Side-chain preferences of a minibinder against a putative RNA methyltransferase

The target is a putative tRNA/rRNA methyltransferase from Nitrospinota, or possibly one domain of it. Its site combines strand residues, including R53, Y55, Y56 and Y78 to E80, with the L81–D82 loop and a helix bearing D84, S85, R88 and A89. The stretch around R30 lies at its margin.

Target sequence: MTARNPSTPRDQNPRRKPPPKKKHTPVKEREWTLCGWNACMRAFEERPEDLLRLYYHKDRSKALYRVKQWCAKRKLPYRELDDDSLNRAAGGVHHEGVVMVTRPLHALSLYKLLEKPVPADWIGVAFDGVANTHNVGAVLRSCGYFGVRGVLLDKEQRQVAVASSTARTAEGALEVVPVYDCADLASGLRDIKGKGVFVLGTDPEAKESLYEADIPFPCMLVLGGEREGLSKRVRGRCDRVVRIPGENTIQSLNVSVAAGVVLGELFRRLHAPPNTSSS

Starting binder, 91 residues: GPKTFNENARYLAEEAPGLTFLQIEAVLTRHMIQEARADGGEPPQVSSDAEVEALPPAERERYHRAEQKAVERLLREYRSGELDLDFLGQR

Here is the predicted structure of the unmutated complex.
């Protein structure tokens, strides 16, 4: 079995006691358990070297032929399980006949994003206290769909984002959307603004409409939590806060639906034909 | 007849409730490899109970013997507090 460590250049090998620089302190990384056909297959396609173990139902055996060959060639464990065992391996997450255990999702420090100019067609997403794994997973799925190229996570949001149920709901989007960590969201937003990224918040009570607002690119959409919306510190980092106009009989959208609407509008703006009046 | 992997894993889930199923499977697999080699052979490349039952009789018996020893070792290590999970990373 493997010890893992992320593929960062500076840690590879736990050892007894050498000295000076860091490098060999044992890395206690959580293995990441993925459930569901799309999440597992995307992980295999994007990072096959991170696959550690494969568990599957007999009905998936033929479709997993290439993954089983990969495991056999590298002497990685793979095992057909009966229904009860596979349910236990999935820990209650809907598995669709496949569970993969991988090295943790590789997230970069925010500083890696900030080392270079942020591309003019860049869209990012950040979460401010979105606690429900299904909402986070659905937003991440929309991020993959609309070509979001950065998801910014603080410590608390990272724990929600790496949950197996989040990954299952995201349908593999976590494998294709770059993930960046920060210690504190408000500070991270300040830093990304320093690179010229426009920070857009949403609030159902905001006065300015999404569809009328000037939203420069590159842009980061910040989503507020289900109960309290954007925190005061995070709202203070937003260059603009908009609402999605509605009839107001129902006062707000589910956060994942709101994200889809906003990302759809941002995508439309980026891919609209050059407009002689606004390009 | 001898227990299948799935039967052993369920038994271990009941007897070692502090372990997740993935921990049980990973430890059992590592121990089975070690026990097969200590028994003078090499572990077969099997991934299902059906593949185990399809092994030649002597190889099938060695597999089941190794698995039973691995089950016993896992429980002993679990009950003594000596079970090593570091090879899995943090769990």
């Amino acid at each position: 079995m493997t010890a893992r460590n992320p593929s960062t250049p500076r840690d590879q090998n736990p050892r007894r006691k050498p000295p000076p620089k860091k490098k060999h302190t044992p890395v206690k990384e959580r293995e990441w358990t993925l459930c569901g056909w799309n999440a597992c297959m995307r992980a295999f396609e994007e990072r096959p070297e991170d696959l550690l173990r494969l568990y599957y139902h007999k009905d998936r055996s033929k479709a997993l032929y290439r993954v089983k060959q990969w495991c056999a060639k590298r002497k990685l464990p793979y095992r057909e399980l009966d229904d009860d065992s596979l349910n236990r391996a999935a820990g209650g997450v809907h598995h669709e006949g496949v569970v993969m255990v991988t090295r943790p999702l590789h997230a970069l420090s925010l500083y890696k994003l900030l080392e270079k100019p942020v591309p003019a067609d860049w869209i990012g997403v950040a979460f401010d206290g979105v606690a429900n794994t299904h909402n986070v997973g659905a937003v991440l799925r929309s991020c993959g769909y609309f070509g979001v190229r950065g998801v910014l996570l603080d410590k608390e949001q990272r724990q929600v984002a790496v949950a197996s149920s989040t990954a299952r709901t995201a349908e593999g989007a976590l494998e294709v959307v770059p993930v960046y960590d920060c210690a504190d969201l408000a500070s991270g937003l300040r830093d990304i603004k320093g690179k010229g990224v426009f920070v857009l918040g949403t609030d159902p009570e905001a006065k300015e409409s999404l569809y009328e607002a000037d939203i420069p690119f590159p842009c980061m959409l910040v989503l507020g939590g289900e109960r309290e919306g954007l925190s005061k510190r995070v709202r203070g980092r937003c260059d603009r806060v908009v609402r999605i106009p509605g009839e107001n009989t129902i006062q707000s959208l589910n956060v994942s639906v709101a994200a889809g609407v906003v990302l759809g509008e941002l995508f439309r703006r980026l891919h609209a034909p050059p407009n002689t009046s606004s390009s | 007849g001898p227990k299948t992997f799935n039967e052993n894993a369920r038994y271990l889930a009941e007897e070692a409730p502090g372990l997740t199923f993935l921990q049980i499977e990973a430890v059992l697999t590592r121990h089975m490899i070690q026990e097969a080699r200590a028994d003078g052979g090499e572990p077969p490349q099997v991934s299902s109970d059906a593949e185990v039952e399809a092994l030649p009789p002597a190889e099938r018996e060695r597999y089941h013997r190794a698995e039973q020893k691995a089950v016993e070792r896992l429980l002993r290590e679990y009950r003594s507090g000596e079970l090593d999970l570091d090879f899995l990373g943090q769990r």

The binder initially meets this site through its first two helices, the loop containing S47 and its C-terminal tail. All structures and binding outcomes here are computed predictions, and none has been measured. Every mutation is made in the binder, and each mutant is compared with the template, the best design up to that point.

1. E14D, in helix 1, ranks higher than the starting design. The glutamate has no stable partner, and the shorter aspartate only grazes target R88. The pose shifts, however: binder R10 gains a hydrogen bond to target S85 and packing against target R88, and binder D86 reaches target H24. Binder F21 and Q90 lose their packing on target L81 and R30, respectively. The benefit probably comes from this resettling, and the mutant becomes the template.

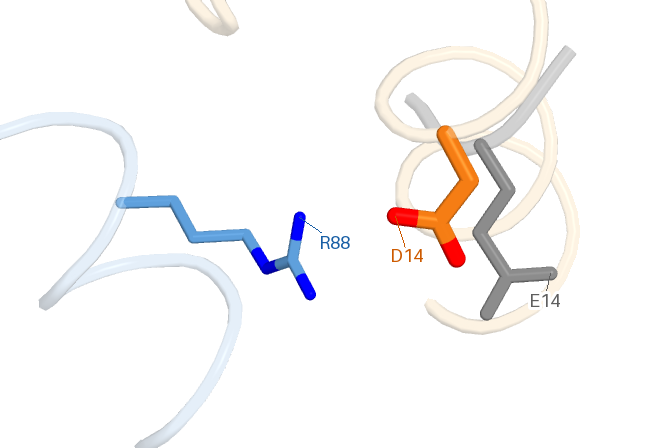
E14D beside target R88, with the old side chain in gray, the new one in orange and target residues in blue. The close-ups each come from a single predicted structure, whose polar contacts are dashed; some don't hold up in repeat predictions, and the text doesn't count them.

2. N6P, also in helix 1, makes predicted binding far weaker. The asparagine packs against target D82 and hydrogen-bonds to its backbone and to target S85, whereas proline scarcely reaches either residue. The binder moves, and its R10 loses its hold on target D82, D84 and S85. Proline has no hydrogen-bond donor and tends to distort helices, and both properties may contribute. N6 is retained.

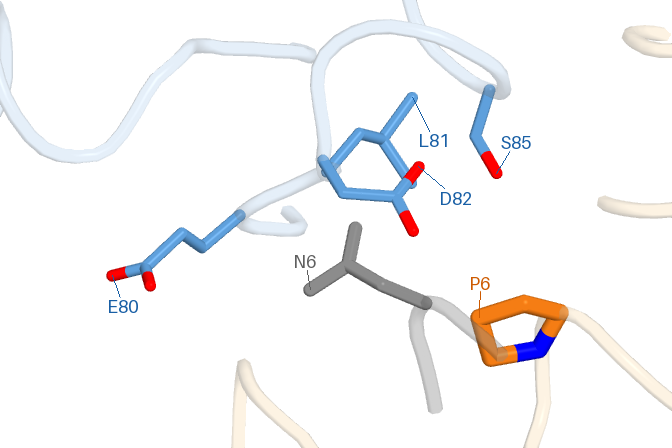
N6P with target E80, L81, D82 and S85.

3. Q45I, in the loop after helix 2, leaves the ranking essentially unchanged. The glutamine only brushes target A72 and Y78, and isoleucine finds no lasting contact, although binder F21 regains its packing on target L81. A hydrophobic side chain seems to have little to bury here, and the mutation is not carried forward.

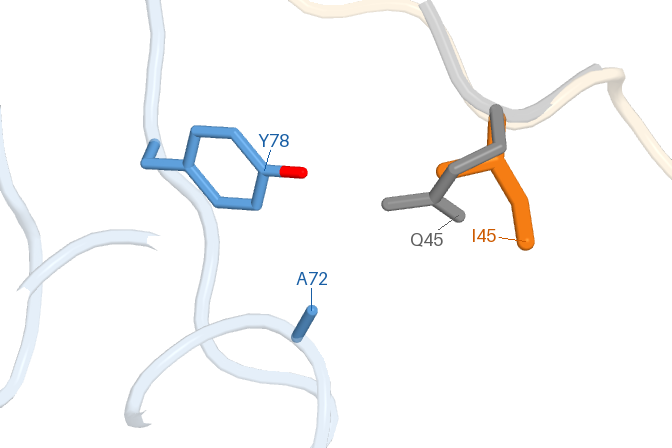
Q45I near target A72 and Y78.

4. T29S, in helix 2, is neutral in the calculation. Both side chains carry a hydroxyl that hydrogen-bonds to target R79, so the methyl group of threonine appears dispensable. Elsewhere, binder L85 stops packing on target V27 at no evident cost. The template stays the same.

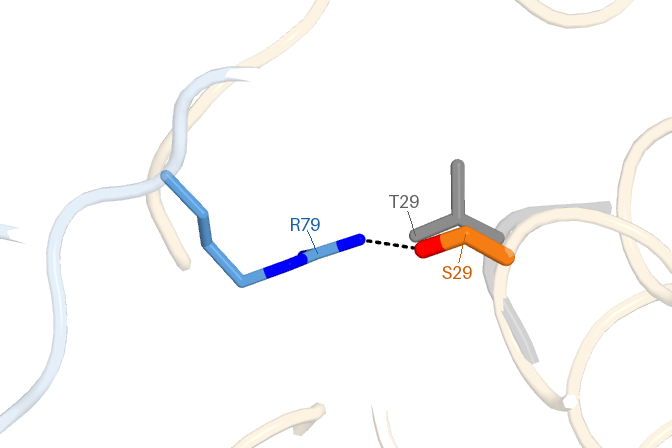
T29S beside target R79.

5. S47G, in the loop after helix 2, underperforms in silico. The serine hydrogen-bonds to target Y56, packs on target Y78 and pairs backbone to backbone with target E80; glycine preserves only the backbone pairing. In the shifted pose, binder Q45 engages target A72, L76 and Y78, but binder R10 no longer packs on target R88. The small polar side chain probably holds this loop in place against the target strand, and it is kept.

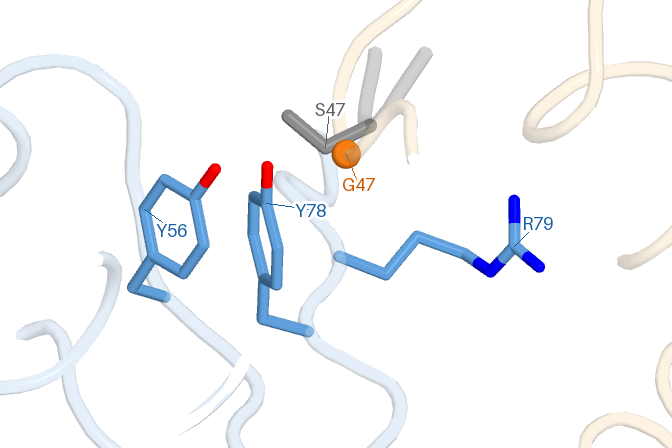
S47G with target Y56, Y78 and R79.

6. E25K, in helix 2, ranks far lower. The glutamate packs against target Y55, hydrogen-bonds to it and forms a salt bridge with target R79. The lysine mutant yields no reliable binding geometry, so its contacts cannot be described. Repulsion is a reasonable inference, since the mutation brings a positive charge toward target R79 and R53. It is discarded.

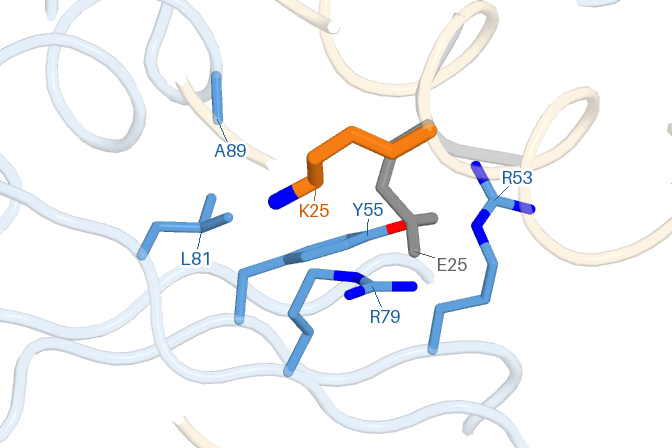
E25K laid onto the earlier design's pose, with target R53, Y55, R79, L81 and A89.

7. R10N, in helix 1, is disfavored by the calculation. The arginine forms a salt bridge with target D82, hydrogen-bonds to target S85 and lies against target D84 and R88. Asparagine hydrogen-bonds to target S85 and R88 but supplies neither the bridge nor the packing. As the pose shifts, binder A13 meets target R88, while binder A26 leaves target R53 and the tail loses contacts. Hydrogen bonds from a short amide apparently cannot make up for these losses, so R10 remains.

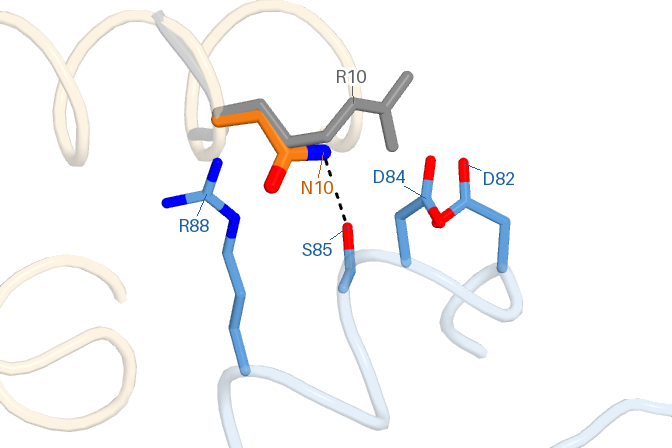
R10N with target D82, D84, S85 and R88, the old binder laid onto the new pose.

8. With L22G, in helix 2, the modelled interface deteriorates. The leucine fills a largely nonpolar patch formed by target T33, Y55, A89 and V101, while glycine makes only glancing contact with target R53 and Y55. The binder repositions, and its D49 and Y63 replace its E25 and T29 as partners of target R79. Lost hydrophobic burial is the likely cause, perhaps compounded by the low helix propensity of glycine. The leucine stays.

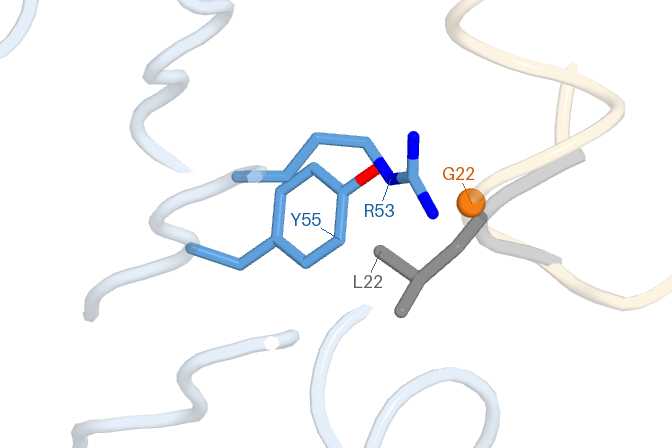
L22G near target R53 and Y55, the old binder laid onto the new pose.

9. D86S, in the tail, performs about as well as the template. The aspartate rests on target H24 and makes a backbone hydrogen bond to target R30, whereas serine merely skims target T25, P26 and K28. Binder L88 also loses its backbone bond to target R30. These peripheral contacts seem to contribute little, and the mutation is not adopted.

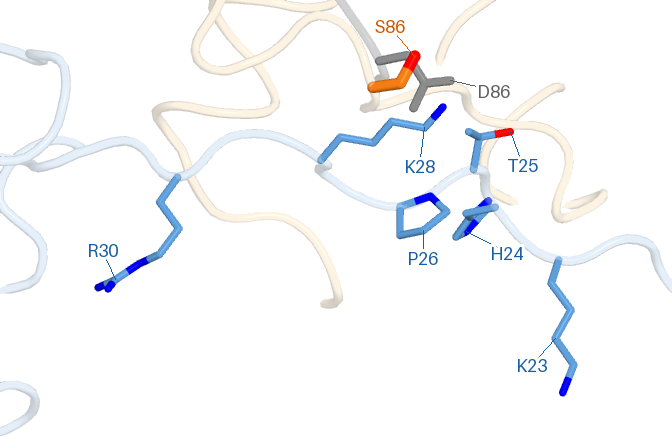
D86S beside target K23, H24, T25, P26, K28 and R30.

10. R10I, in helix 1, leaves predicted binding about the same. Isoleucine gives up the salt bridge to target D82 and the hydrogen bond to target S85, yet it still packs against target D84 and R88. Taken with R10N, this suggests that nonpolar contact, which the aliphatic part of arginine also provides, matters more here than charge. The template keeps its arginine.

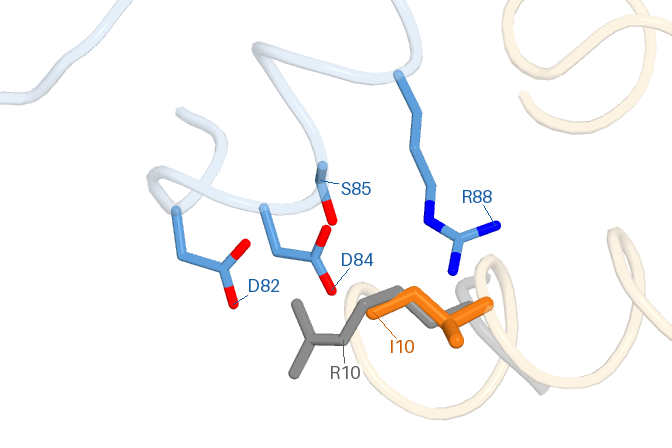
R10I with target D82, D84, S85 and R88.

11. L85E, in the tail, ranks lower. The leucine packs on target V27 and makes a backbone hydrogen bond to target R30, but glutamate keeps no persistent contact. The pose also shifts, separating binder R10 from target S85 and R88, and binder A26 from target R53. Because T29S loses the V27 contact without penalty, this wider disturbance may matter more than the local packing. Binder L85 is retained.

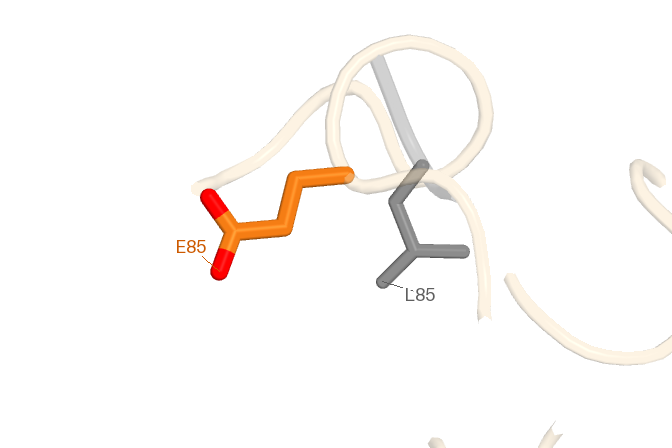
L85E with the old binder laid onto the new pose and no target residue close enough to be drawn.

12. R91Q, at the C-terminus, is neither favored nor disfavored. The arginine forms a salt bridge with target E49 but sits near the like charge of target R103. In a shifted pose, glutamine hydrogen-bonds to the backbone of target E49 and L51 and packs against target L52, L76 and R103. The gains and losses plausibly cancel, and the template is unchanged.

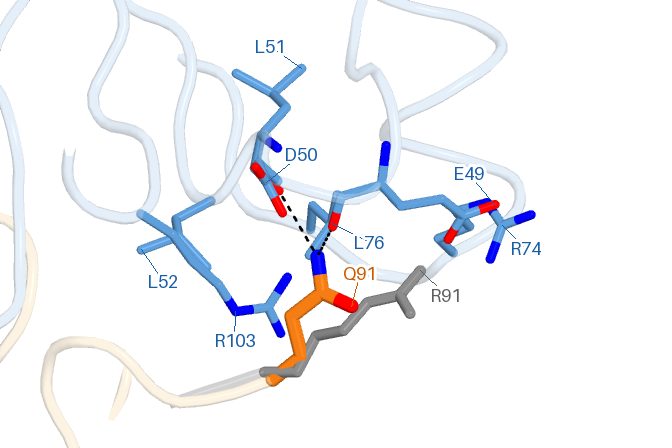
R91Q among target E49, D50, L51, L52, R74, L76 and R103.

13. E25M, in helix 2, outperforms the template in silico. Methionine gives up the glutamate's hydrogen bond to target Y55 and salt bridge to target R79, but keeps the packing on Y55 and extends it to target L81. Binder T29 also releases target R79, which instead forms a salt bridge with binder D49 and a hydrogen bond with binder Y63. A flexible, uncharged side chain thus appears to suit the nonpolar surface while other residues satisfy the arginine. L22G produces the same handover yet ranks lower, so that alone does not ensure a gain. This mutant becomes the template.

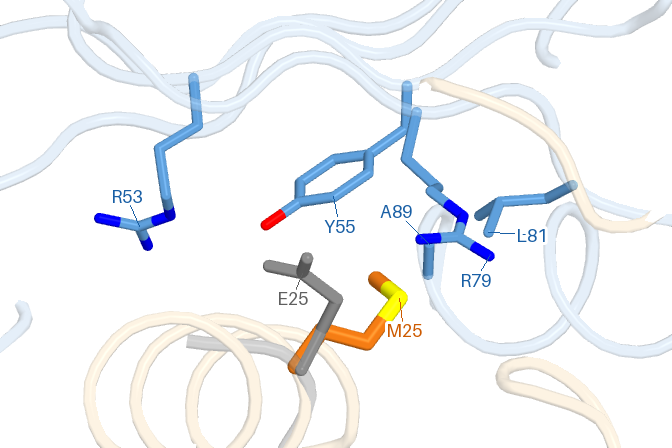
E25M with target R53, Y55, R79, L81 and A89.

14. L83Y, near the start of the tail, makes no appreciable difference to the ranking. Neither leucine nor tyrosine engages the target consistently, so the aromatic ring seems to have nothing to offer. The salt bridge between binder R91 and target E49 disappears without evident penalty. The mutation is not kept.

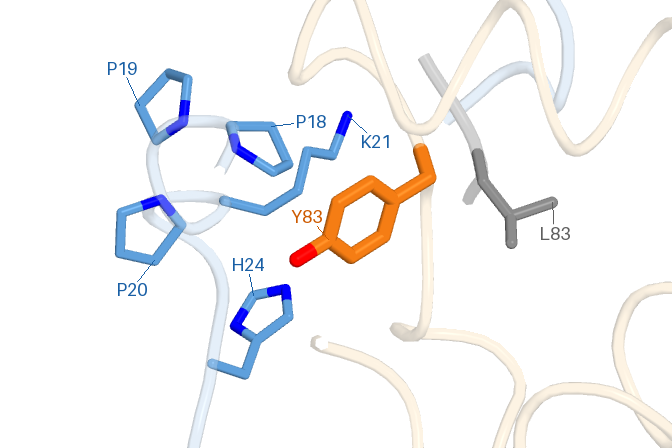
L83Y near target P18, P19, P20, K21 and H24.

The best design overall is E14D+E25M, which ranks far higher than the starting binder and has a confidently predicted interface.

Final binder: GPKTFNENARYLADEAPGLTFLQIMAVLTRHMIQEARADGGEPPQVSSDAEVEALPPAERERYHRAEQKAVERLLREYRSGELDLDFLGQR

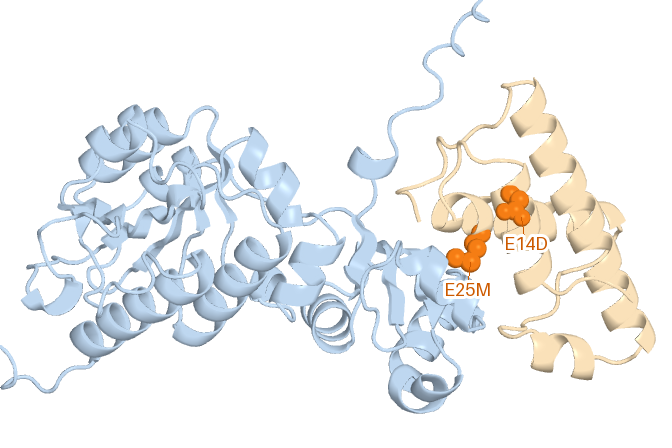
The final complex, with the target in pale blue, the binder in pale orange and the side chains of E14D+E25M as orange spheres.

Against this target, the predictions favor a hydrophobic center on binder helix 2, with leucine at position 22 covering target T33, Y55, A89 and V101, and methionine at 25 against target Y55 and L81. Binder F5 and F21 add packing, and binder D49 and Y63 partner target R79, although none of these is tested by mutation. Around this center, the calculation prefers asparagine at binder position 6 for hydrogen bonds to target D82 and S85, serine at 47 for target Y56 and Y78, and a side chain at 10 that packs on target D84 and R88, whether arginine or isoleucine. Aspartate is favored over glutamate at binder position 14, probably indirectly, while positions 29, 45, 83, 86 and 91 tolerate the substitutions tried. Predicted binding suffers most from proline at binder position 6 or lysine at 25, and is also weaker with asparagine at 10, glycine at 22 or 47, or glutamate at 85.